Target, an HTH cro/C1-type domain-containing protein from Leptotrichiaceae: MDRKEKIAIDIYSKINIELKRKKLSQKIIAKKIDMTPQTFSDNMKRLANGIFPKLDFLLDVQSELKIDLGLNF

Starting design, a 74-residue minibinder: MRREELIEERVRKAREFFRLYRRSRGSRAVSDIAEEVGMPQGLFVLADTLLGEEFASEEEFVAAVERELRRVLA

In silico complex, binder last:
């Protein structure tokens, strides 16, 4: 597995783990970050397939869920 | 490090990343290039997503990276 894919899948996992811990659905978080559930799901599918979604998606989710996705600049 | 110095340094890394990417012609994994350049993970994610926008020139790519860095570090 390519390192880019490992990073994307690790981010995917961190998001899903926190959603499960807080008993939150993707639909709930999508609304909180002013995003349609469809767009949120598409971004999650990109991550699951080893592709980075736009940075703003990652930053918004990181802020809303209060988790560290490892996005240092 | 001052914010402006940080941005300048990160822009230099993004430029080198783009040059290596173009030079490789797809023969190298972008993550290997990013590691060689020493890109922070957030910068790598940003740069990788911008590669998909098919910039015509190095300067257009670098300008986009700088613009986004200034926005996220604001």
């Amino acid at each position: 597995m390519d390192r880019k894919e490992k990073i994307a899948i690790d981010i995917y996992s961190k998001i899903n783990i926190e959603l499960k811990r807080k008993k939150l659905s993707q639909k709930i978080i999508a609304k909180k970050i002013d995003m349609t559930p469809q767009t949120f799901s598409d971004n999650m599918k990109r991550l699951a397939n080893g592709i980075f979604p736009k940075l703003d998606f990652l930053l918004d989710v990181q802020s809303e869920l209060k988790i560290d996705l490892g996005l240092n600049f | 490090m001052r914010r402006e110095e940080l941005i300048e340094e990160r822009v230099r890394k993004a430029r080198e990343f783009f040059r290596l990417y173009r030079r490789s012609r797809g023969s190298r994994a972008v993550s290997d290039i990013a590691e060689e350049v020493g890109m922070p993970q957030g910068l790598f994610v940003l740069a990788d997503t911008l590669l998909g926008e098919e910039f015509a020139s190095e300067e257009e790519f670098v300008a986009a990276v700088e613009r986004e860095l200034r926005r996220v570090l604001a």

The site combined a hydrophobic patch on the target (Ile7, Phe52, Leu55), its C-terminal loop (Leu69 to Phe73), and charged residues at the rim (Arg3, Lys4, Asp56). The binder's helix 3 lay across the patch, flanked by helices 2 and 4.

All structures and outcomes here were predicted by a model, and none was measured. Each trial mutated the reference, meaning the best design so far, and was compared with it. Mutated residues belong to the binder, and their contact partners to the target.

## Trial 1: S31Y, Q41Y

Ser31 hydrogen-bonded to target Asp2, while Gln41 lay against Ile7 and hydrogen-bonded to the C-terminal loop. With tyrosine at both positions, predicted binding was far weaker. No reliable complex emerged, leaving the cause unclear.

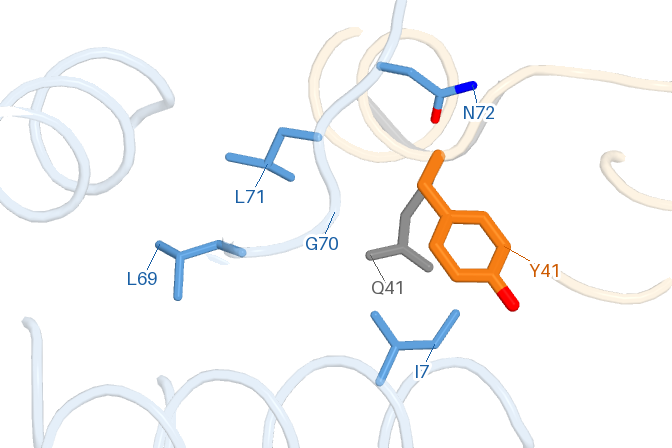
Q41Y near target Ile7 and Leu69 to Asn72, with the old side chain gray, the new one orange and target residues blue. Dashes in these pictures mark polar contacts in a single prediction; a bond that most other predictions lack is treated as absent in the text.

## Trial 2: P40S, F44M

Pro40 rested on target Asn72 and Phe73, and Phe44 on Lys4, Ile7 and Phe52. The pair of mutations was predicted to impair binding severely. Ser40 added a hydrogen bond to Asn72, but Met44 reached only Phe52, suggesting that a flexible chain covered the patch less well than a ring.

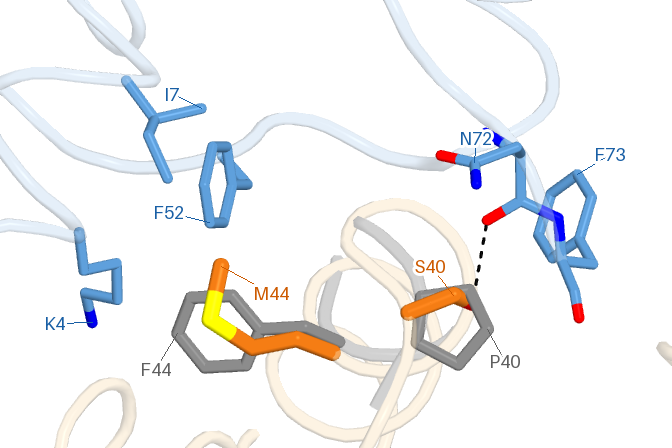
P40S and F44M with target Lys4, Ile7, Phe52, Asn72 and Phe73.

## Trial 3: V30E, E35Y, Q41L

Val30 grazed target Lys4, Glu35 formed a salt bridge with Arg3, and Gln41 hydrogen-bonded to the loop. Predicted affinity was lower. Leu41 packed against Ile7, Gly70 and Leu71, Glu30 found no steady partner, and Tyr35 merely leaned on Arg3. The lost salt bridge may have outweighed the added packing.

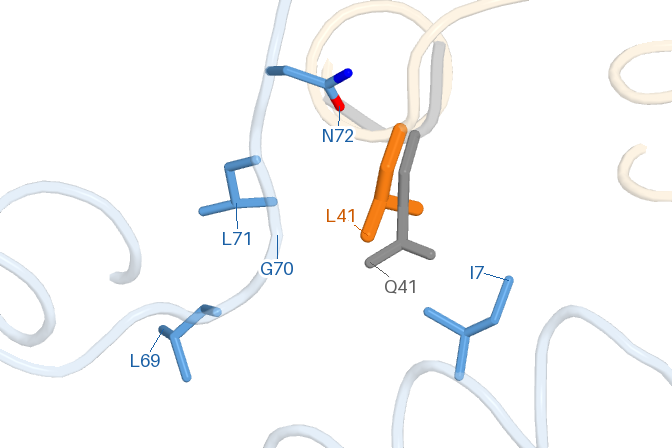
Q41L with target Ile7 and Leu69 to Asn72.

## Trial 4: R10S, Q41I

Arg10, in helix 1, lay on target Phe73 and hydrogen-bonded to its backbone. Gln41 touched Ile7 and bonded to the Leu69 and Gly70 backbone. These mutations were predicted to improve binding, and the variant became the reference. Ser10 made no steady contact, Ile41 kept only Ile7, and binder Val72 shifted from Phe73 to Leu55. An aliphatic side chain may have suited the surface around Ile7, though the contacts did not clearly explain the gain.

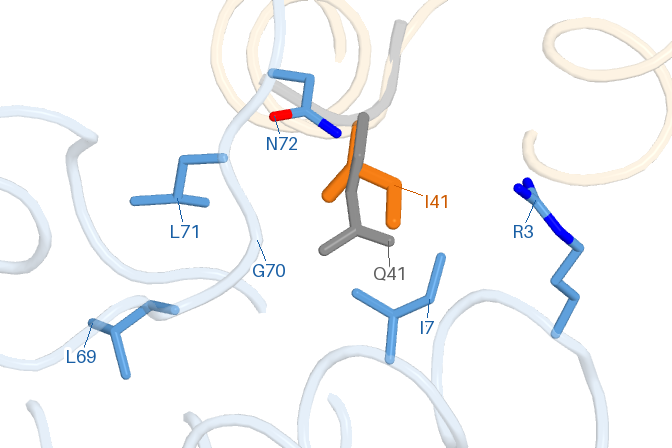
Q41I with target Arg3, Ile7 and Leu69 to Asn72.

## Trial 5: F44E, L69R, R71F

Phe44 covered the patch, binder Leu69 touched target Phe73, and Arg71 paired with Asp56. The combination was predicted to be highly damaging, and the model could not place the binder with confidence. Putting two charges against hydrophobic surfaces while removing a salt bridge offered several possible causes.

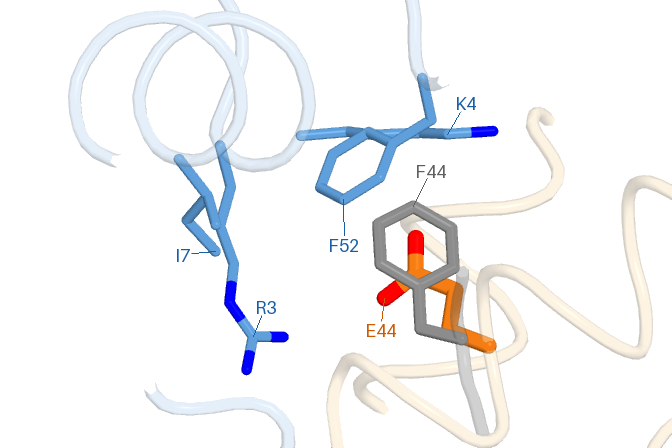
F44E with target Arg3, Lys4, Ile7 and Phe52.

## Trial 6: I41L, F44N

Ile41 contacted target Ile7, which Phe44 also touched along with Lys4 and Phe52. Predicted binding was weaker. Leu41 extended to Gly70 and Leu71, but Asn44 only brushed Phe52. The small polar amide probably left much of the ring's footprint uncovered.

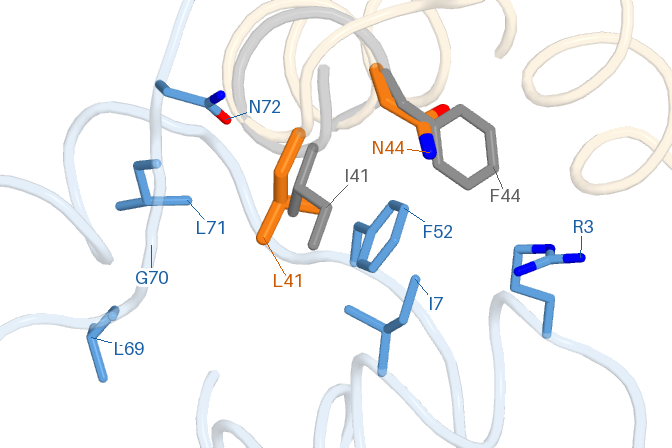
I41L and F44N with target Ile7, Phe52 and Leu69 to Asn72.

## Trial 7: P40D, I41M, R71E

Pro40 sat against target Asn72 and Phe73, Ile41 against Ile7, and Arg71 opposite Asp56. Together, the mutations were predicted to diminish binding sharply. Asp40 kept proline's partners and Met41 added Gly70 and Leu71, but Glu71 lost the salt bridge. Reversing a charge that faced an aspartate was a likely cost.

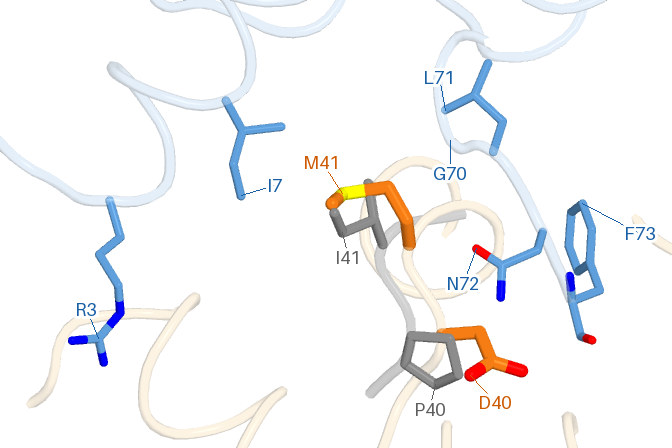
I41M and P40D with target Ile7 and Gly70 to Phe73.

## Trial 8: S31D, V45Y, D48F

Ser31 lay against target Arg3 and Lys4, Val45 touched Phe52 and Leu55, and Asp48 formed a salt bridge with Lys4. Predicted affinity was much lower. Tyr45 reached further, to Pro53, Leu58 and Leu71, but Phe48 could not keep the bridge and Asp31 approached the like-charged Asp2. Poorer electrostatics or crowding by the rings may have overwhelmed the extra packing.

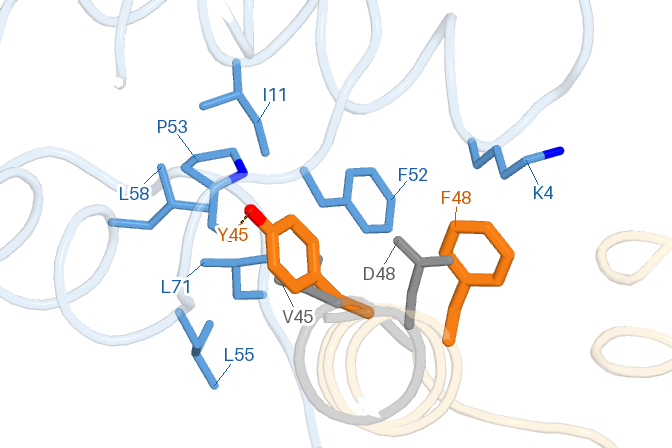
V45Y and D48F with target Lys4, Phe52, Pro53, Leu55, Leu58 and Leu71.

## Trial 9: I41F, L73A

Ile41 touched target Ile7, and binder Leu73 packed against target Phe73. Predicted binding became far weaker. Phe41 spread to Ile11, Phe52, Gly70 and Leu71, yet binder Phe44 lost Ile7, and Ala73 fell short of the target. The ring may have been too bulky, or the leucine contact may have been missed.

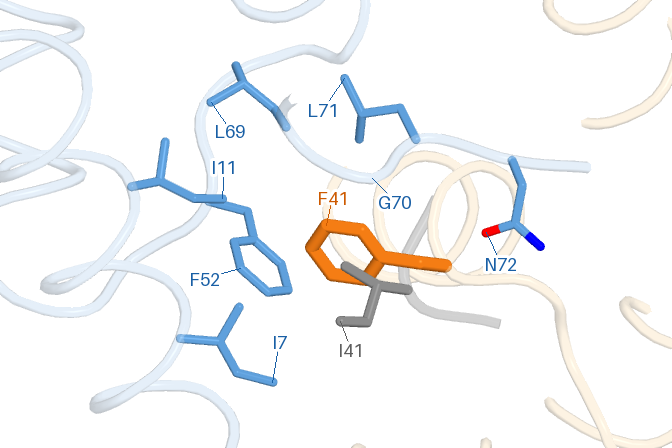
I41F with target Ile7, Ile11, Phe52, Gly70 and Leu71.

## Trial 10: P40I, I41M, F44M

Pro40 met the target's loop, Ile41 its Ile7, and Phe44 its Lys4, Ile7 and Phe52. The set was predicted to impair binding greatly, with no dependable docked structure. All three replacements were hydrophobic, so shape and rigidity presumably mattered too.

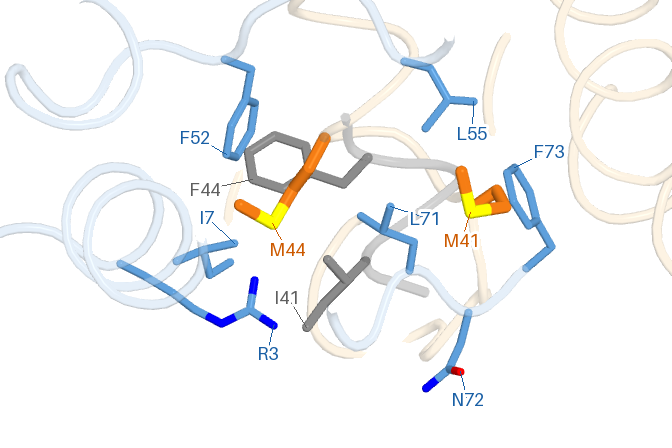
I41M and F44M laid onto the earlier design's pose, with target Ile7, Phe52, Leu71 and Asn72.

## Trial 11: I41Y, F44W, E53W

Ile41 and Phe44 shared target Ile7, whereas Glu53 had no steady partner. Introducing three larger aromatics was predicted to be very damaging. Tyr41 touched Ile7 and Gly70, Trp44 kept phenylalanine's partners, and Trp53 stayed off the target. These contacts did little to explain the loss, although crowding was possible.

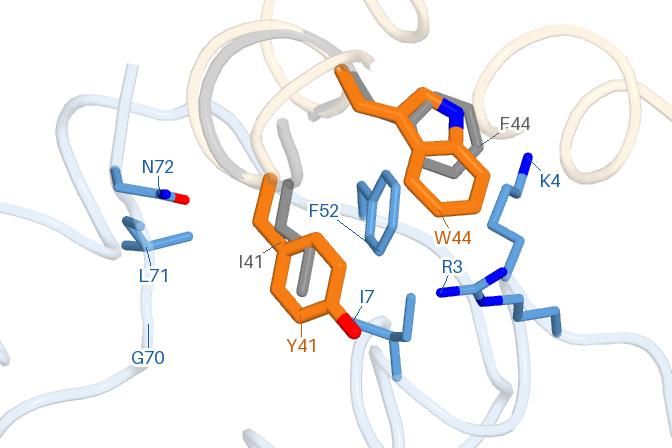
I41Y and F44W with target Lys4, Ile7, Phe52 and Gly70.

## Trial 12: S31L, I41Q, T49A

Ser31 rested on target Arg3 and Lys4, Ile41 on Ile7, and Thr49 on Phe52. Predicted affinity dropped. Leu31 traded Lys4 for Ile7, Gln41 hydrogen-bonded to Gly70 without packing on Ile7, and Ala49 only skimmed Phe52 and Pro53. Thinner coverage of the patch was a plausible reason.

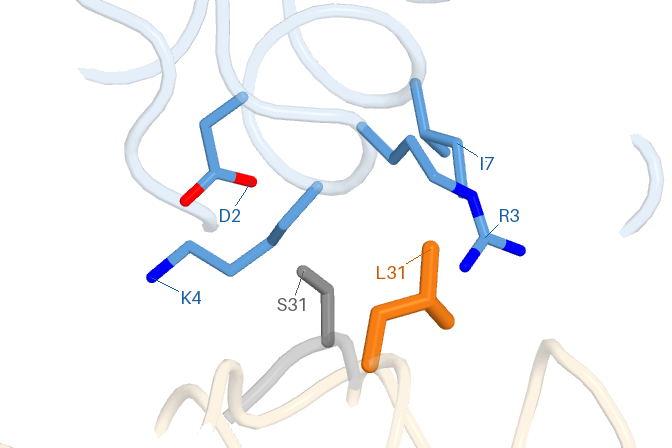
S31L with target Asp2, Arg3, Lys4 and Ile7.

## Trial 13: I41L, V45I, E68Y

Ile41 touched target Ile7, Val45 touched Phe52 and Leu55, and Glu68 sat near the like-charged Asp56. This trio was predicted to boost binding and became the reference. Leu41 added Gly70 and Leu71, and Ile45 added Leu58. Tyr68 packed on Leu55 and hydrogen-bonded to both the side chain and backbone of Asp56, while binder Leu43 gained a backbone hydrogen bond with Asn72. Fuller packing and relief of repulsion probably helped, though no mutation was tested alone.

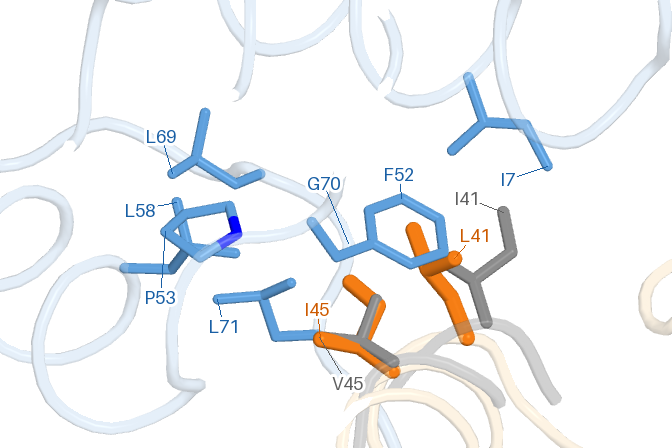
V45I and I41L with target Ile7, Phe52, Leu58, Gly70 and Leu71.

## Trial 14: L41Q, I45V, Y68K

Leu41 reached target Leu71, Ile45 reached Leu58, and Tyr68 engaged Leu55 and Asp56. With two starting residues restored and lysine at 68, predicted binding was much weaker. Gln41 regained its loop hydrogen bonds and Lys68 formed a salt bridge with Asp56, but Val45 touched only Phe52. The polar gains apparently could not replace the lost hydrophobic packing.

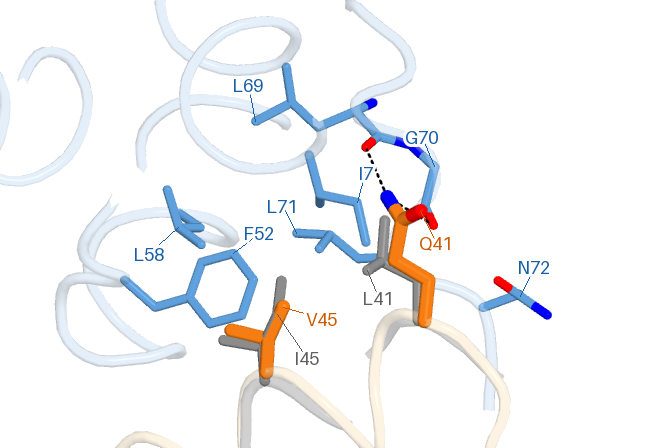
L41Q and I45V with target Ile7, Phe52, Leu58 and Leu69 to Asn72.

## Trial 15: S31D, L46N, L73F

Ser31 contacted target Arg3 and Lys4, Leu46 grazed Leu55, and binder Leu73 met target Phe73. Predicted affinity fell steeply. The new phenylalanine kept that contact, but Asn46 brought a polar group against Leu55, and Asp31 again approached Asp2. Repulsion there may have contributed, as in trial 8.

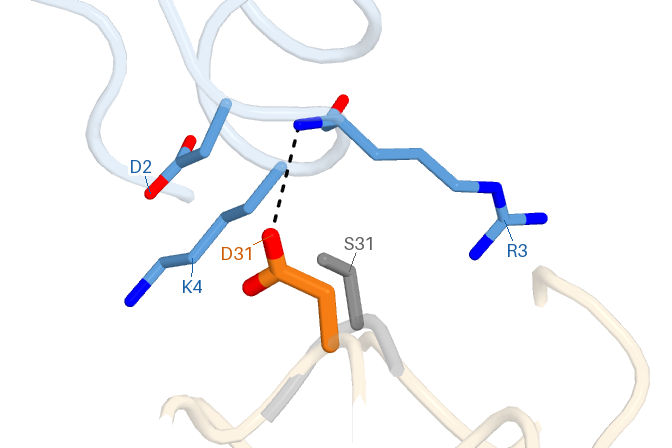
S31D with target Asp2, Arg3 and Lys4.

## Trial 16: G42T, I45L

Gly42 made a backbone-to-backbone hydrogen bond with target Asn72, and Ile45 packed against Phe52, Leu55 and Leu58. The changes were predicted to diminish binding greatly. Thr42 pressed on Leu55, Leu71 and Phe73, Leu45 kept only Phe52, and binder Glu35 lost its bridge to Arg3. A side chain at 42 may have wedged the partners out of position.

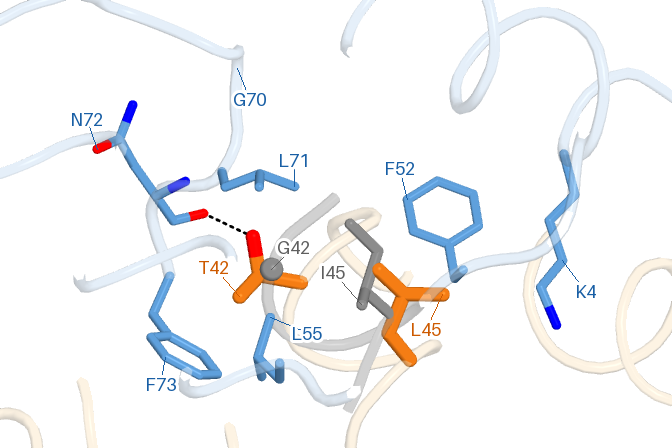
G42T and I45L with target Phe52, Leu55 and Leu71 to Phe73.

## Trial 17: E35R, D48H

Glu35 and Asp48 formed salt bridges with target Arg3 and Lys4, respectively. Replacing both acids was predicted to be severely damaging. Arg35 faced the like-charged Arg3, His48 hardly reached Lys4, and binder Thr49 lost Phe52. This basic rim most likely needed acidic partners.

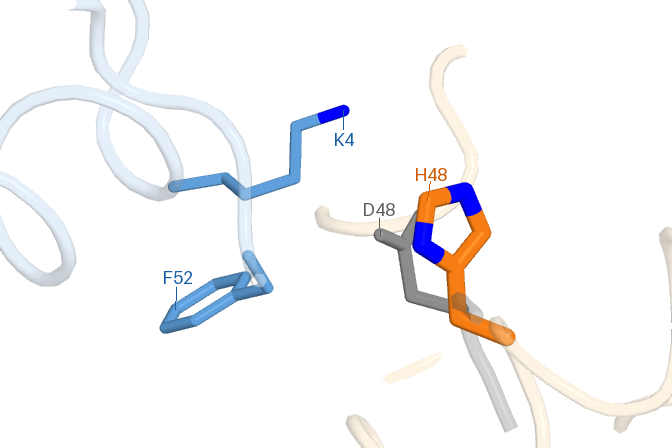
D48H with target Lys4 and Phe52.

## Trial 18: G42S, Y68L

Gly42 bonded to the backbone of target Asn72, while Tyr68 held Leu55 and Asp56. Predicted affinity was far lower. Ser42 contacted Leu55, Leu71 and Phe73 but lost the backbone bond, and binder Pro40 came away from the loop. Leu68 made no lasting contact. Even serine may have been too large at 42, though losing tyrosine's interactions could also explain the result.

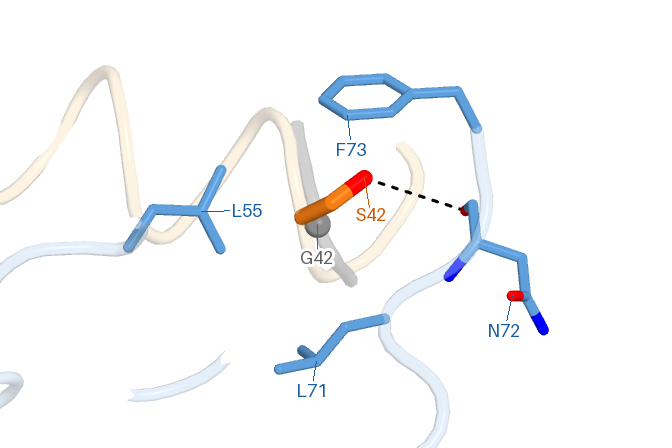
G42S with target Leu55, Leu71, Asn72 and Phe73.

## Trial 19: S10A, I45L, R71M

Ser10 brushed target Phe73, Ile45 touched Phe52, Leu55 and Leu58, and Arg71 paired with Asp56. The mutations were predicted to impair binding substantially. Ala10 behaved much like serine, but Leu45 again missed Leu58, Met71 found no partner, and binder Phe44 lost Phe52. Leucine's different branching and the missing salt bridge were both plausible causes.

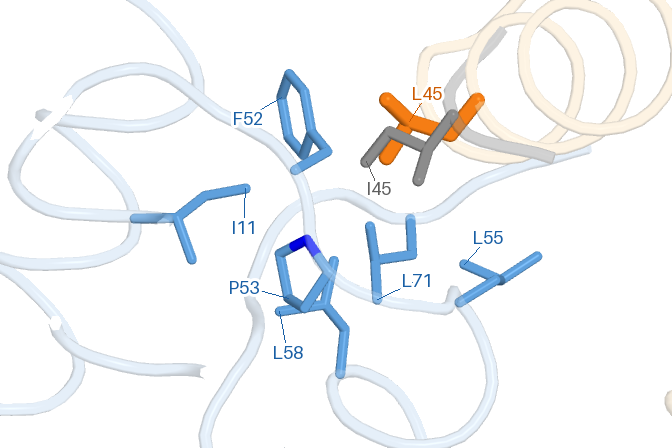
I45L with target Phe52, Leu55, Leu58 and Leu71.

## What this target wants

The best design came from trial 13 and carried R10S, Q41L, V45I and E68Y. Its predicted binding was far stronger than that of the starting design, and its interface was modelled with confidence.

Final design: MRREELIEESVRKAREFFRLYRRSRGSRAVSDIAEEVGMPLGLFILADTLLGEEFASEEEFVAAVERYLRRVLA

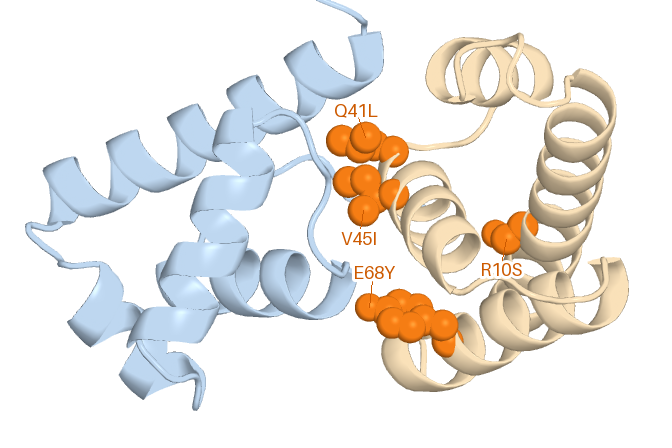
The final complex, with the target pale blue, the binder pale orange and side chains that differ from the start as orange spheres.

Because mutations always came in groups, individual preferences remain inferences. On helix 3, the predictions favored a closely fitted hydrophobic center: leucine or isoleucine at binder position 41 against target Ile7, phenylalanine at 44 on Phe52, and isoleucine at 45 reaching Leu55 and Leu58. They also favored binder Pro40 and Gly42 beside the target's C-terminal loop, where glycine probably left room for backbone hydrogen bonds to Asn72. Binder Leu69, Val72 and Leu73 supplied aliphatic packing around target Phe73.

At the rim, the predictions favored matched charges: binder Glu35 and Asp48 opposite target Arg3 and Lys4, and binder Arg71 opposite Asp56, with Tyr68 providing both packing and hydrogen bonds. A small, neutral serine suited position 31.

They disfavored designs with aromatics at binder position 41, any tested replacement of Phe44 or Gly42, leucine at 45, aspartate at 31, or broken salt bridges. Extra contacts did not offset these changes, suggesting that shape and charge complementarity mattered more than the amount of surface touched.